The target is a Bet v1-like protein from the fungal group Massarineae, possibly a single domain of a longer chain. The site is made mostly of loops, including the N-terminal tail, with a few strand residues alongside, and the binder is a 121-residue nanobody. Every complex described here is a model, and every binding outcome is a prediction drawn from those models.

Target sequence: MVELHPIQDPSTADWSRPITYADYNKLLKGFMPQDMDDRWVCVADTPDAEGKAVVHVARSWTGNEQMSFTIEAGNPNETERNDWGKITSITWRSEEPGEGQIPKEKAQERAVNFCRHLMGCKMENA

Starting nanobody: QVQLQESGGGVVGPGGSLRLACAFSGRISNIKVMAWFRQTPGEERDFVAAIRMSDSGTSYGDFVEGRFTITRDNAKNTVNLQMNFLKPEDTADYYCAASENPFGVSPDTYWGQGTQVTVSS

Computed backbone of the complex, before any changes:
Amino acid sequence: MVELHPIQDPSTADWSRPITYADYNKLLKGFMPQDMDDRWVCVADTPDAEGKAVVHVARSWTGNEQMSFTIEAGNPNETERNDWGKITSITWRSEEPGEGQIPKEKAQERAVNFCRHLMGCKMENA
Amino acid sequence: QVQLQESGGGVVGPGGSLRLACAFSGRISNIKVMAWFRQTPGEERDFVAAIRMSDSGTSYGDFVEGRFTITRDNAKNTVNLQMNFLKPEDTADYYCAASENPFGVSPDTYWGQGTQVTVSS
């Protein structure tokens, strides 16, 4: 099991981003490194009864969490909808030495990139 | 159960070279990959280089740009980092790390205490 350490200088914001059923399930699967060049790990909490879960993104070697975001499932009988589920919250390290404050919009862009490039999500919904 | 000790840090001018060594001992048979990280004050440890123990395959951080080489010496149980063409931005504490996971995943990691490298401007 991956051991995670809390995000330093965290900020949290609401987010209302639709995701497909396929992307929701890819986010639950997460990402484990497959070679020495993979230096990230993504792991989702076990979803609650309503399908709500937090996805954690961390550096693999140190376990230092850099970002998390909350996903919520849609109606299980309507999995064909493009807006089936959604991302509802994001937490990120908002202040880093040499970079100043990191705005929510940049954090959201980074989250989408993690979803696409590590977890194989399409993230075509706005 | 695994002990790591770094050495070889010091002060050098820009363009200079240093060779770091990491001696490892203890229950080392389970170690699958060894690595170097570096850290400046207020920042997180940043990946420098890794070497897989099974076949000596290597990986480097992007900022290395061919300037550093990681090697191992099985007879001495050391992993070395040759650093050439050093720049002021290479100034940091350098840490040796070892992992029982072949891809380097916490918590299967061990850390040394670090050795300081200073590149004067």

Numbering runs sequentially along each chain, with no antibody scheme, and mutations always refer to the binder. At the start, the target's W61 lies against the binder's V33, A35, F37, A97, S99 and T109. CDR2 meets the target's M36, D37 and R39, while CDR3 reaches its P33 to D35 stretch and its N-terminal tail. This design is the first baseline, and a candidate replaces the baseline only if its predicted binding is stronger.

The first candidate is S59R/G104F. In CDR2, S59 touches the target's M36 and hydrogen bonds to its D37 and R39; in CDR3, G104 uses its backbone to bond with the target's S60 and W61. The pair is predicted to bind more weakly. The pose shifts, with the arginine keeping only M36 and the phenylalanine lying against W61 while retaining a backbone bond to S60. The lost hydrogen bonds may matter, but either mutation could be responsible.

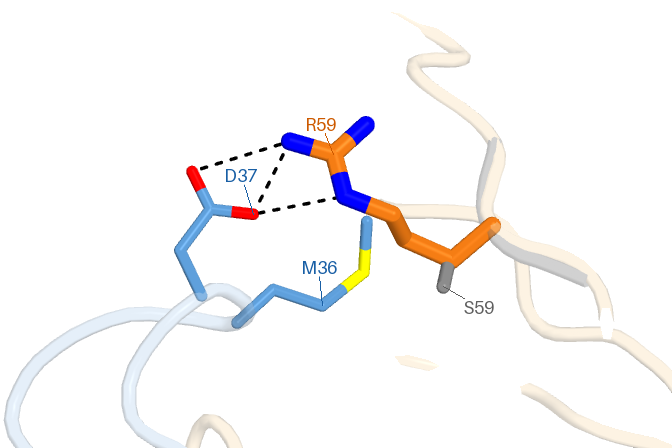
S59R near the target's M36 and D37, with the old binder overlaid on the new pose, the old side chain gray, the new one orange and target residues blue. Each close-up shows one of several predicted models, with close polar atoms joined by dashes; the description keeps to bonds found in a majority of the models.

S106L changes a CDR3 serine whose hydroxyl bonds to the backbone of the target's E3 and whose own backbone pairs with the target's S60. Predicted affinity is essentially unchanged. Leucine keeps the backbone pairing and rests against the target's W61 and T62, plausibly making up for the lost hydroxyl bond.

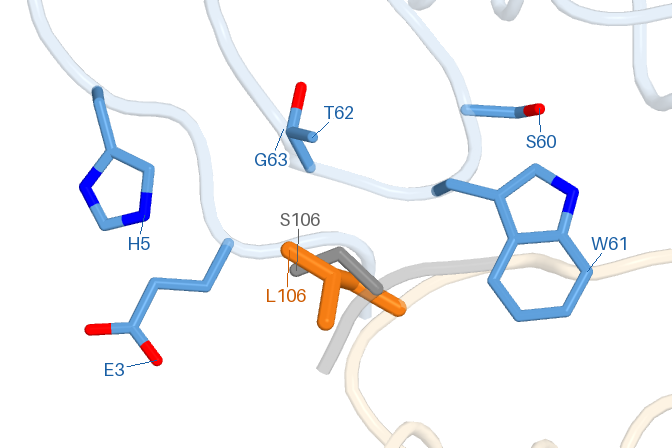
S106L among the target's E3, H5 and S60 to G63.

In A35D/V105I, the CDR1 alanine sits against the target's W61 and the CDR3 valine against its P33. Computed binding drops sharply, and the model cannot place the binder reliably. Burying a carboxylate beside the tryptophan is the likelier problem, though the mutations are not separated.

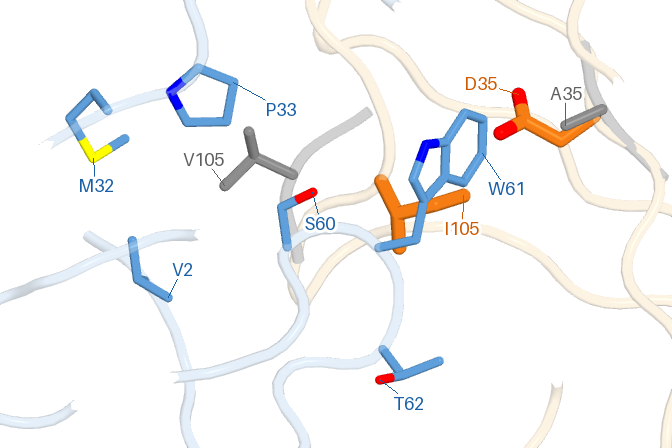
A35D/V105I overlaid on the baseline pose, with the target's P33, W61 and nearby residues.

A98F/T109E alters two CDR3 positions, A98 just grazing the target's W61 and T109 resting on it. Predicted binding stays about level. Neither new side chain holds a consistent target contact, and the framework contacts rearrange, suggesting that the threonine's contact is dispensable.

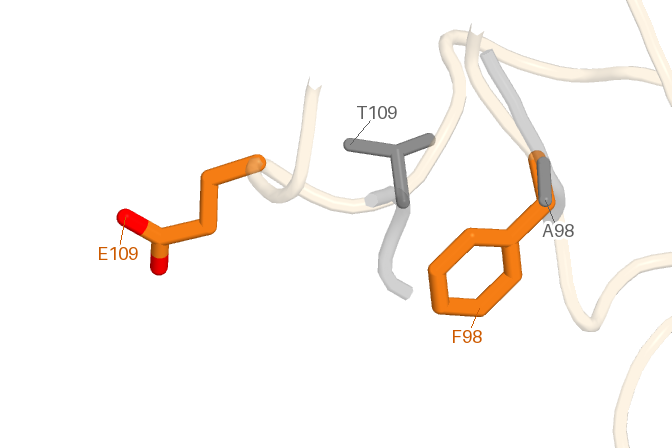
A98F/T109E with the old binder overlaid on the new pose and no target residue close enough to draw.

A50Q/S99W enlarges A50 in CDR2, which only brushes the target's M36, and S99 in CDR3, which contacts its W61. Predicted affinity is much lower, with no dependable pose. Crowding around W61 is a reasonable guess, but it cannot be pinned on either residue.

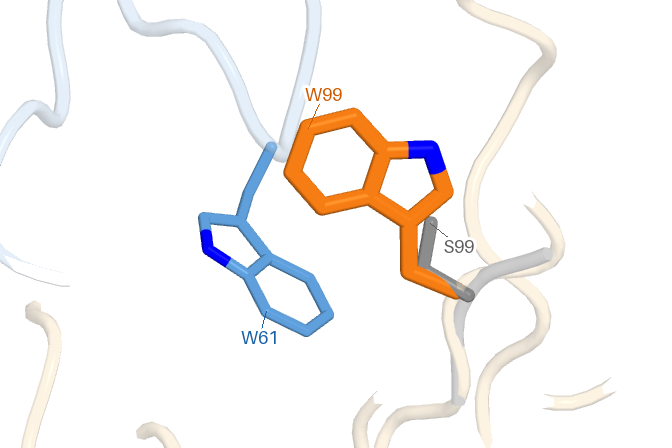
S99W overlaid on the baseline pose beside the target's W61.

A35Y changes only the CDR1 alanine that sits against the target's W61. This candidate is predicted to bind far more weakly, and no trustworthy complex emerges. Together with the aspartate result, it suggests that position 35 has little room, since the target's tryptophan needs the space that alanine leaves.

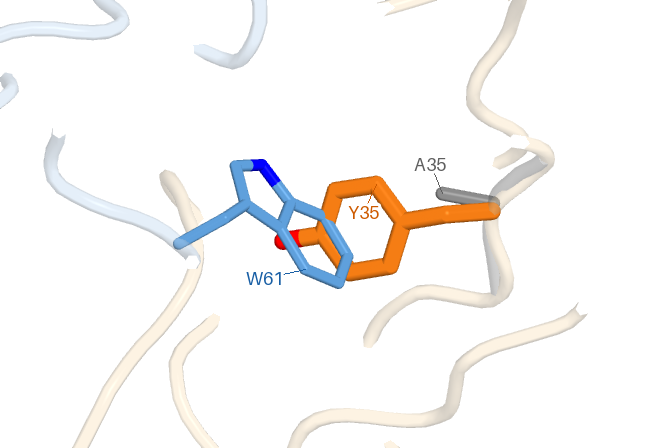
A35Y overlaid on the baseline pose next to the target's W61.

S59D/P102A replaces the serine that bonds to the target's D37 and R39, along with a CDR3 proline at the fringe of its M36. Computed binding goes down steeply and the pose becomes uncertain. Aspartate might suit R39 but could be repelled by D37, and removing the proline could also loosen the loop.

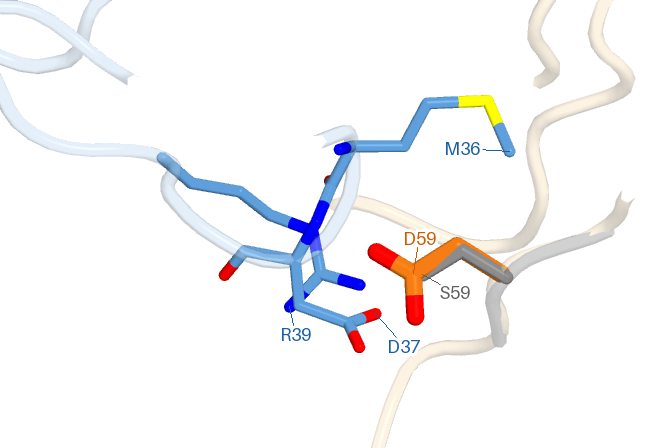
S59D overlaid on the baseline pose with the target's M36, D37 and R39.

S106I returns to the serine bonded to the target's E3 and S60. There is no appreciable change in predicted affinity. Isoleucine preserves the backbone bond to S60 and contacts the target's V2, T62 and G63. As with leucine, nonpolar contact seems an even exchange for the hydroxyl bond.

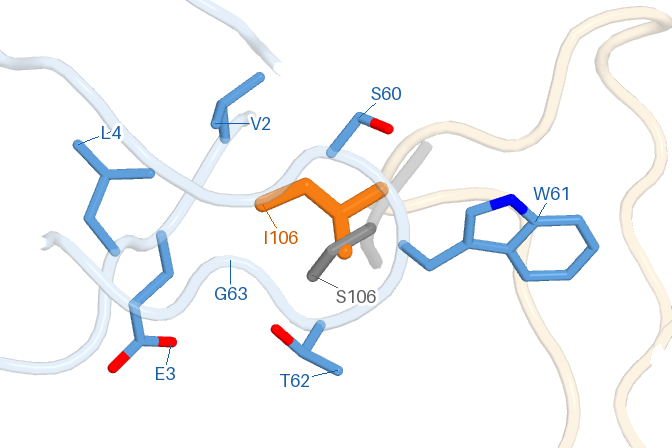
S106I between the target's V2 to L4 and S60 to G63.

S59D/S106R changes both serines, the one facing the target's D37 and R39 and the one facing its E3 and S60. Predicted binding is much weaker, again without a credible pose. S59D is common to two large losses, which makes it a suspect, although it is never tested alone.

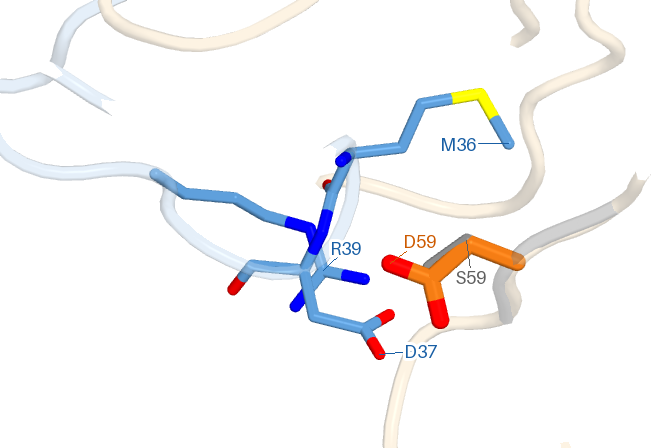
S59D overlaid on the baseline pose, facing the target's M36, D37 and R39.

F103I swaps the CDR3 ring that lies across the target's P33, Q34 and D35 for a branched side chain. Computed binding goes down. Isoleucine reaches the same residues, but the binder's G104 loses its backbone bond to the target's S60. The flat ring probably covers this loop better and helps position the adjacent backbone.

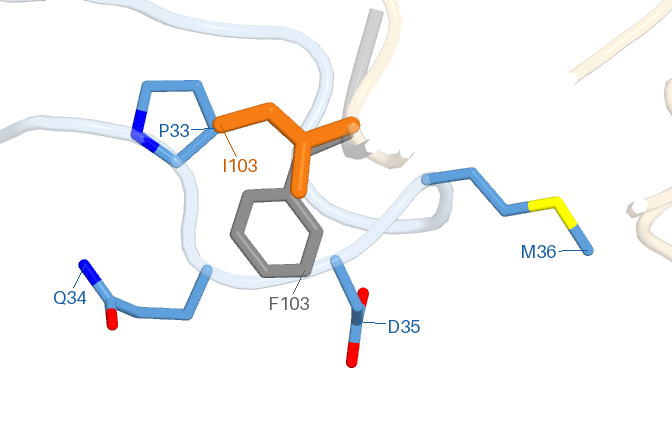
F103I against the target's P33 to M36.

P107K replaces a CDR3 proline that rests on the target's V2 and E3. The candidate is predicted to bind more tightly and becomes the baseline. Lysine contacts the target's M1, and the binder's S106 now touches the target's T62. No salt bridge appears, so the gain may come from freeing the backbone, though the contacts do not settle it.

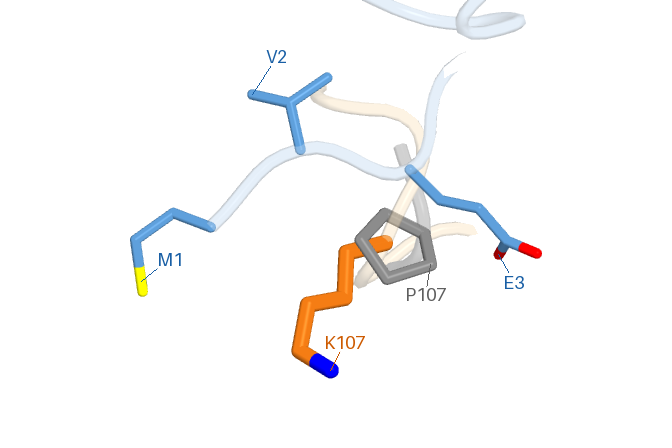
P107K beside the target's M1, V2 and E3.

G57K adds a side chain to a CDR2 glycine that scarcely reaches the target's M36. Predicted affinity is higher, and K57 is carried forward with K107. The lysine forms a salt bridge with the target's D35 and lies along M36, a good match for an acid next to a hydrophobic residue. Framework contacts also rearrange, but much the same happened with A98F/T109E, so the lysine's own contacts are the better explanation.

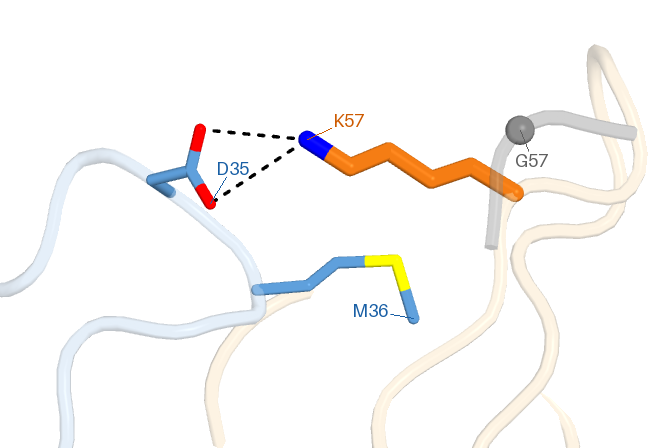
G57K with the target's D35 and M36.

Next comes S59T/D108Y. In this baseline, S59 touches the target's M36 and hydrogen bonds to its backbone and to D37, while D108 in CDR3 has no lasting target contact. Computed binding goes up, and both mutations join the baseline. Threonine bonds to the target's D37 and R39 and touches both M36 and W61; tyrosine lies against W61 and bonds to its backbone. Both help enclose the tryptophan, which probably explains the gain, but their shares are unknown.

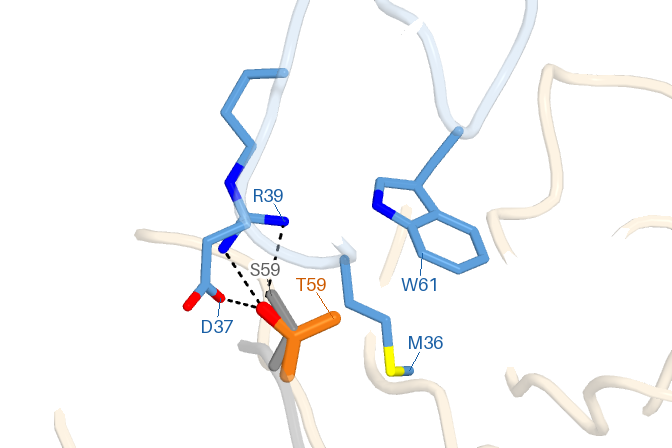
S59T among the target's M36, D37, R39 and W61.

A50P/S106Q changes A50, now against the target's W61, and the serine bonded to its E3 and S60. Predicted binding is far weaker. Proline touches the target's M36 and W61, while glutamine contacts its V2 and loses both of the serine's bonds. The binder's T59 also loses touch with W61, and Y108 loses its hydrogen bond. Proline may distort the CDR2 strand, or glutamine may displace CDR3.

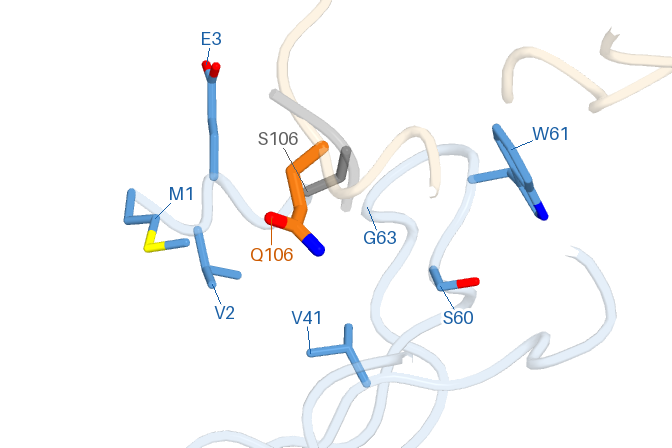
S106Q near the target's M1 to E3, S60, W61 and G63.

T59V puts a methyl in place of the hydroxyl on a residue that bonds to the target's D37 and R39 and touches its M36 and W61. Predicted affinity holds about steady, so threonine stays. Valine keeps only M36, and the binder's Y108 no longer rests on W61, but the binder's D62 gains a salt bridge with the target's R39. That may compensate, and it suggests the hydroxyl is not essential here.

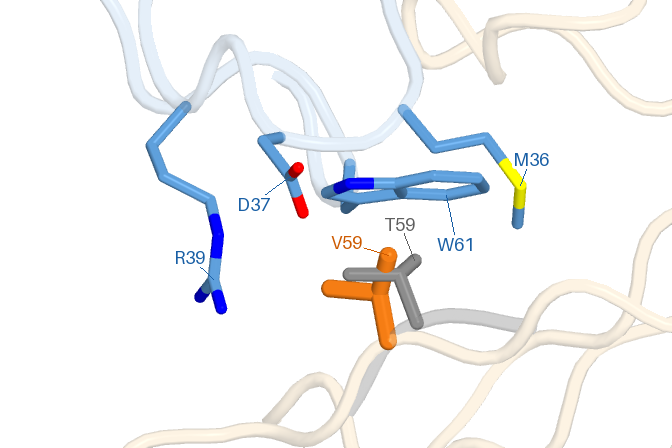
T59V with the target's M36, D37, R39 and W61.

T58S trims a CDR2 residue at the very edge of the target's M36. Computed binding is much the same. Serine is just as marginal, as fits a peripheral position, and the loss of contact between the binder's V105 and the target's P33 has no evident cost.

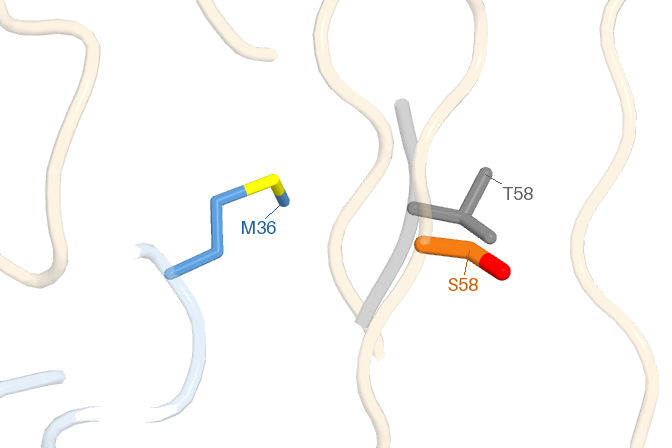
T58S near the target's M36.

A50Y/F103I changes the alanine against the target's W61 and the phenylalanine covering its P33 to M36. The pair is predicted to bind much more weakly, and the model finds no convincing arrangement. F103I was already unfavorable alone in the starting design, and tyrosine may add crowding beside W61.

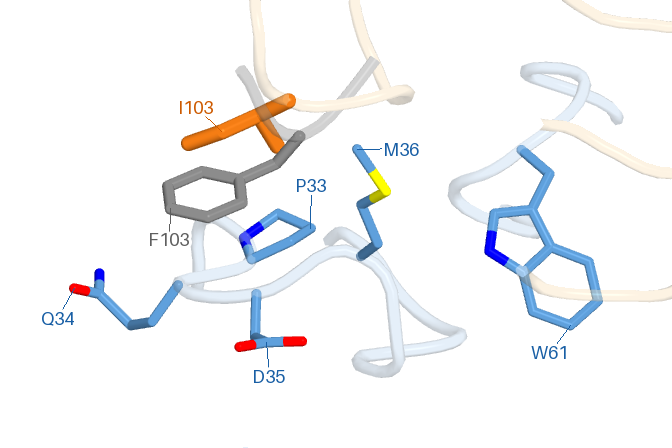
F103I overlaid on the baseline pose, with the target's P33 to M36 and W61.

The best design is therefore G57K/S59T/P107K/D108Y. Its predicted binding is far stronger than the starting nanobody's, and its interface is modeled with confidence.

Final nanobody: QVQLQESGGGVVGPGGSLRLACAFSGRISNIKVMAWFRQTPGEERDFVAAIRMSDSKTTYGDFVEGRFTITRDNAKNTVNLQMNFLKPEDTADYYCAASENPFGVSKYTYWGQGTQVTVSS

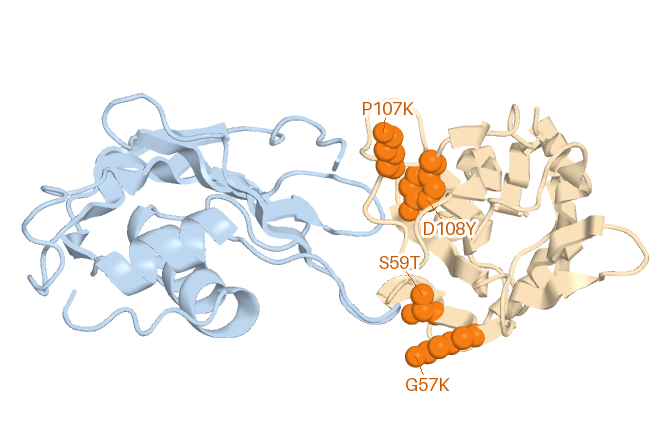
The final complex, with the target pale blue, the binder pale orange and side chains that differ from the start as orange spheres.

The predictions favor a binder that surrounds the target's W61 while leaving it room. The binder's V33, F37, F47, A50, T59 and Y108 line that pocket. Alanine is the safe choice at 35, where tyrosine alone causes a large predicted loss, and probably at 50, where every replacement came in a much less favorable pair.

Along the target's P33 to R39 loop, the models prefer an aromatic ring at binder position 103, a lysine at 57 to meet the target's D35 and M36, and a small uncharged residue at 59, where threonine and valine perform alike. Candidates with either charge at 59 lose predicted affinity, though always with a second mutation present.

Near the target's N-terminus, lysine is favored over proline at binder position 107, even though it has no steady contact in the final model. Position 106 accepts serine, leucine or isoleucine, all of which keep the backbone bond to the target's S60. The framework's E44, paired with the target's R93, persists but is untested. Above all, the predictions argue against crowding the tryptophan, putting an acid next to the target's D37, or disturbing the CDR3 backbone where it meets the target's S60.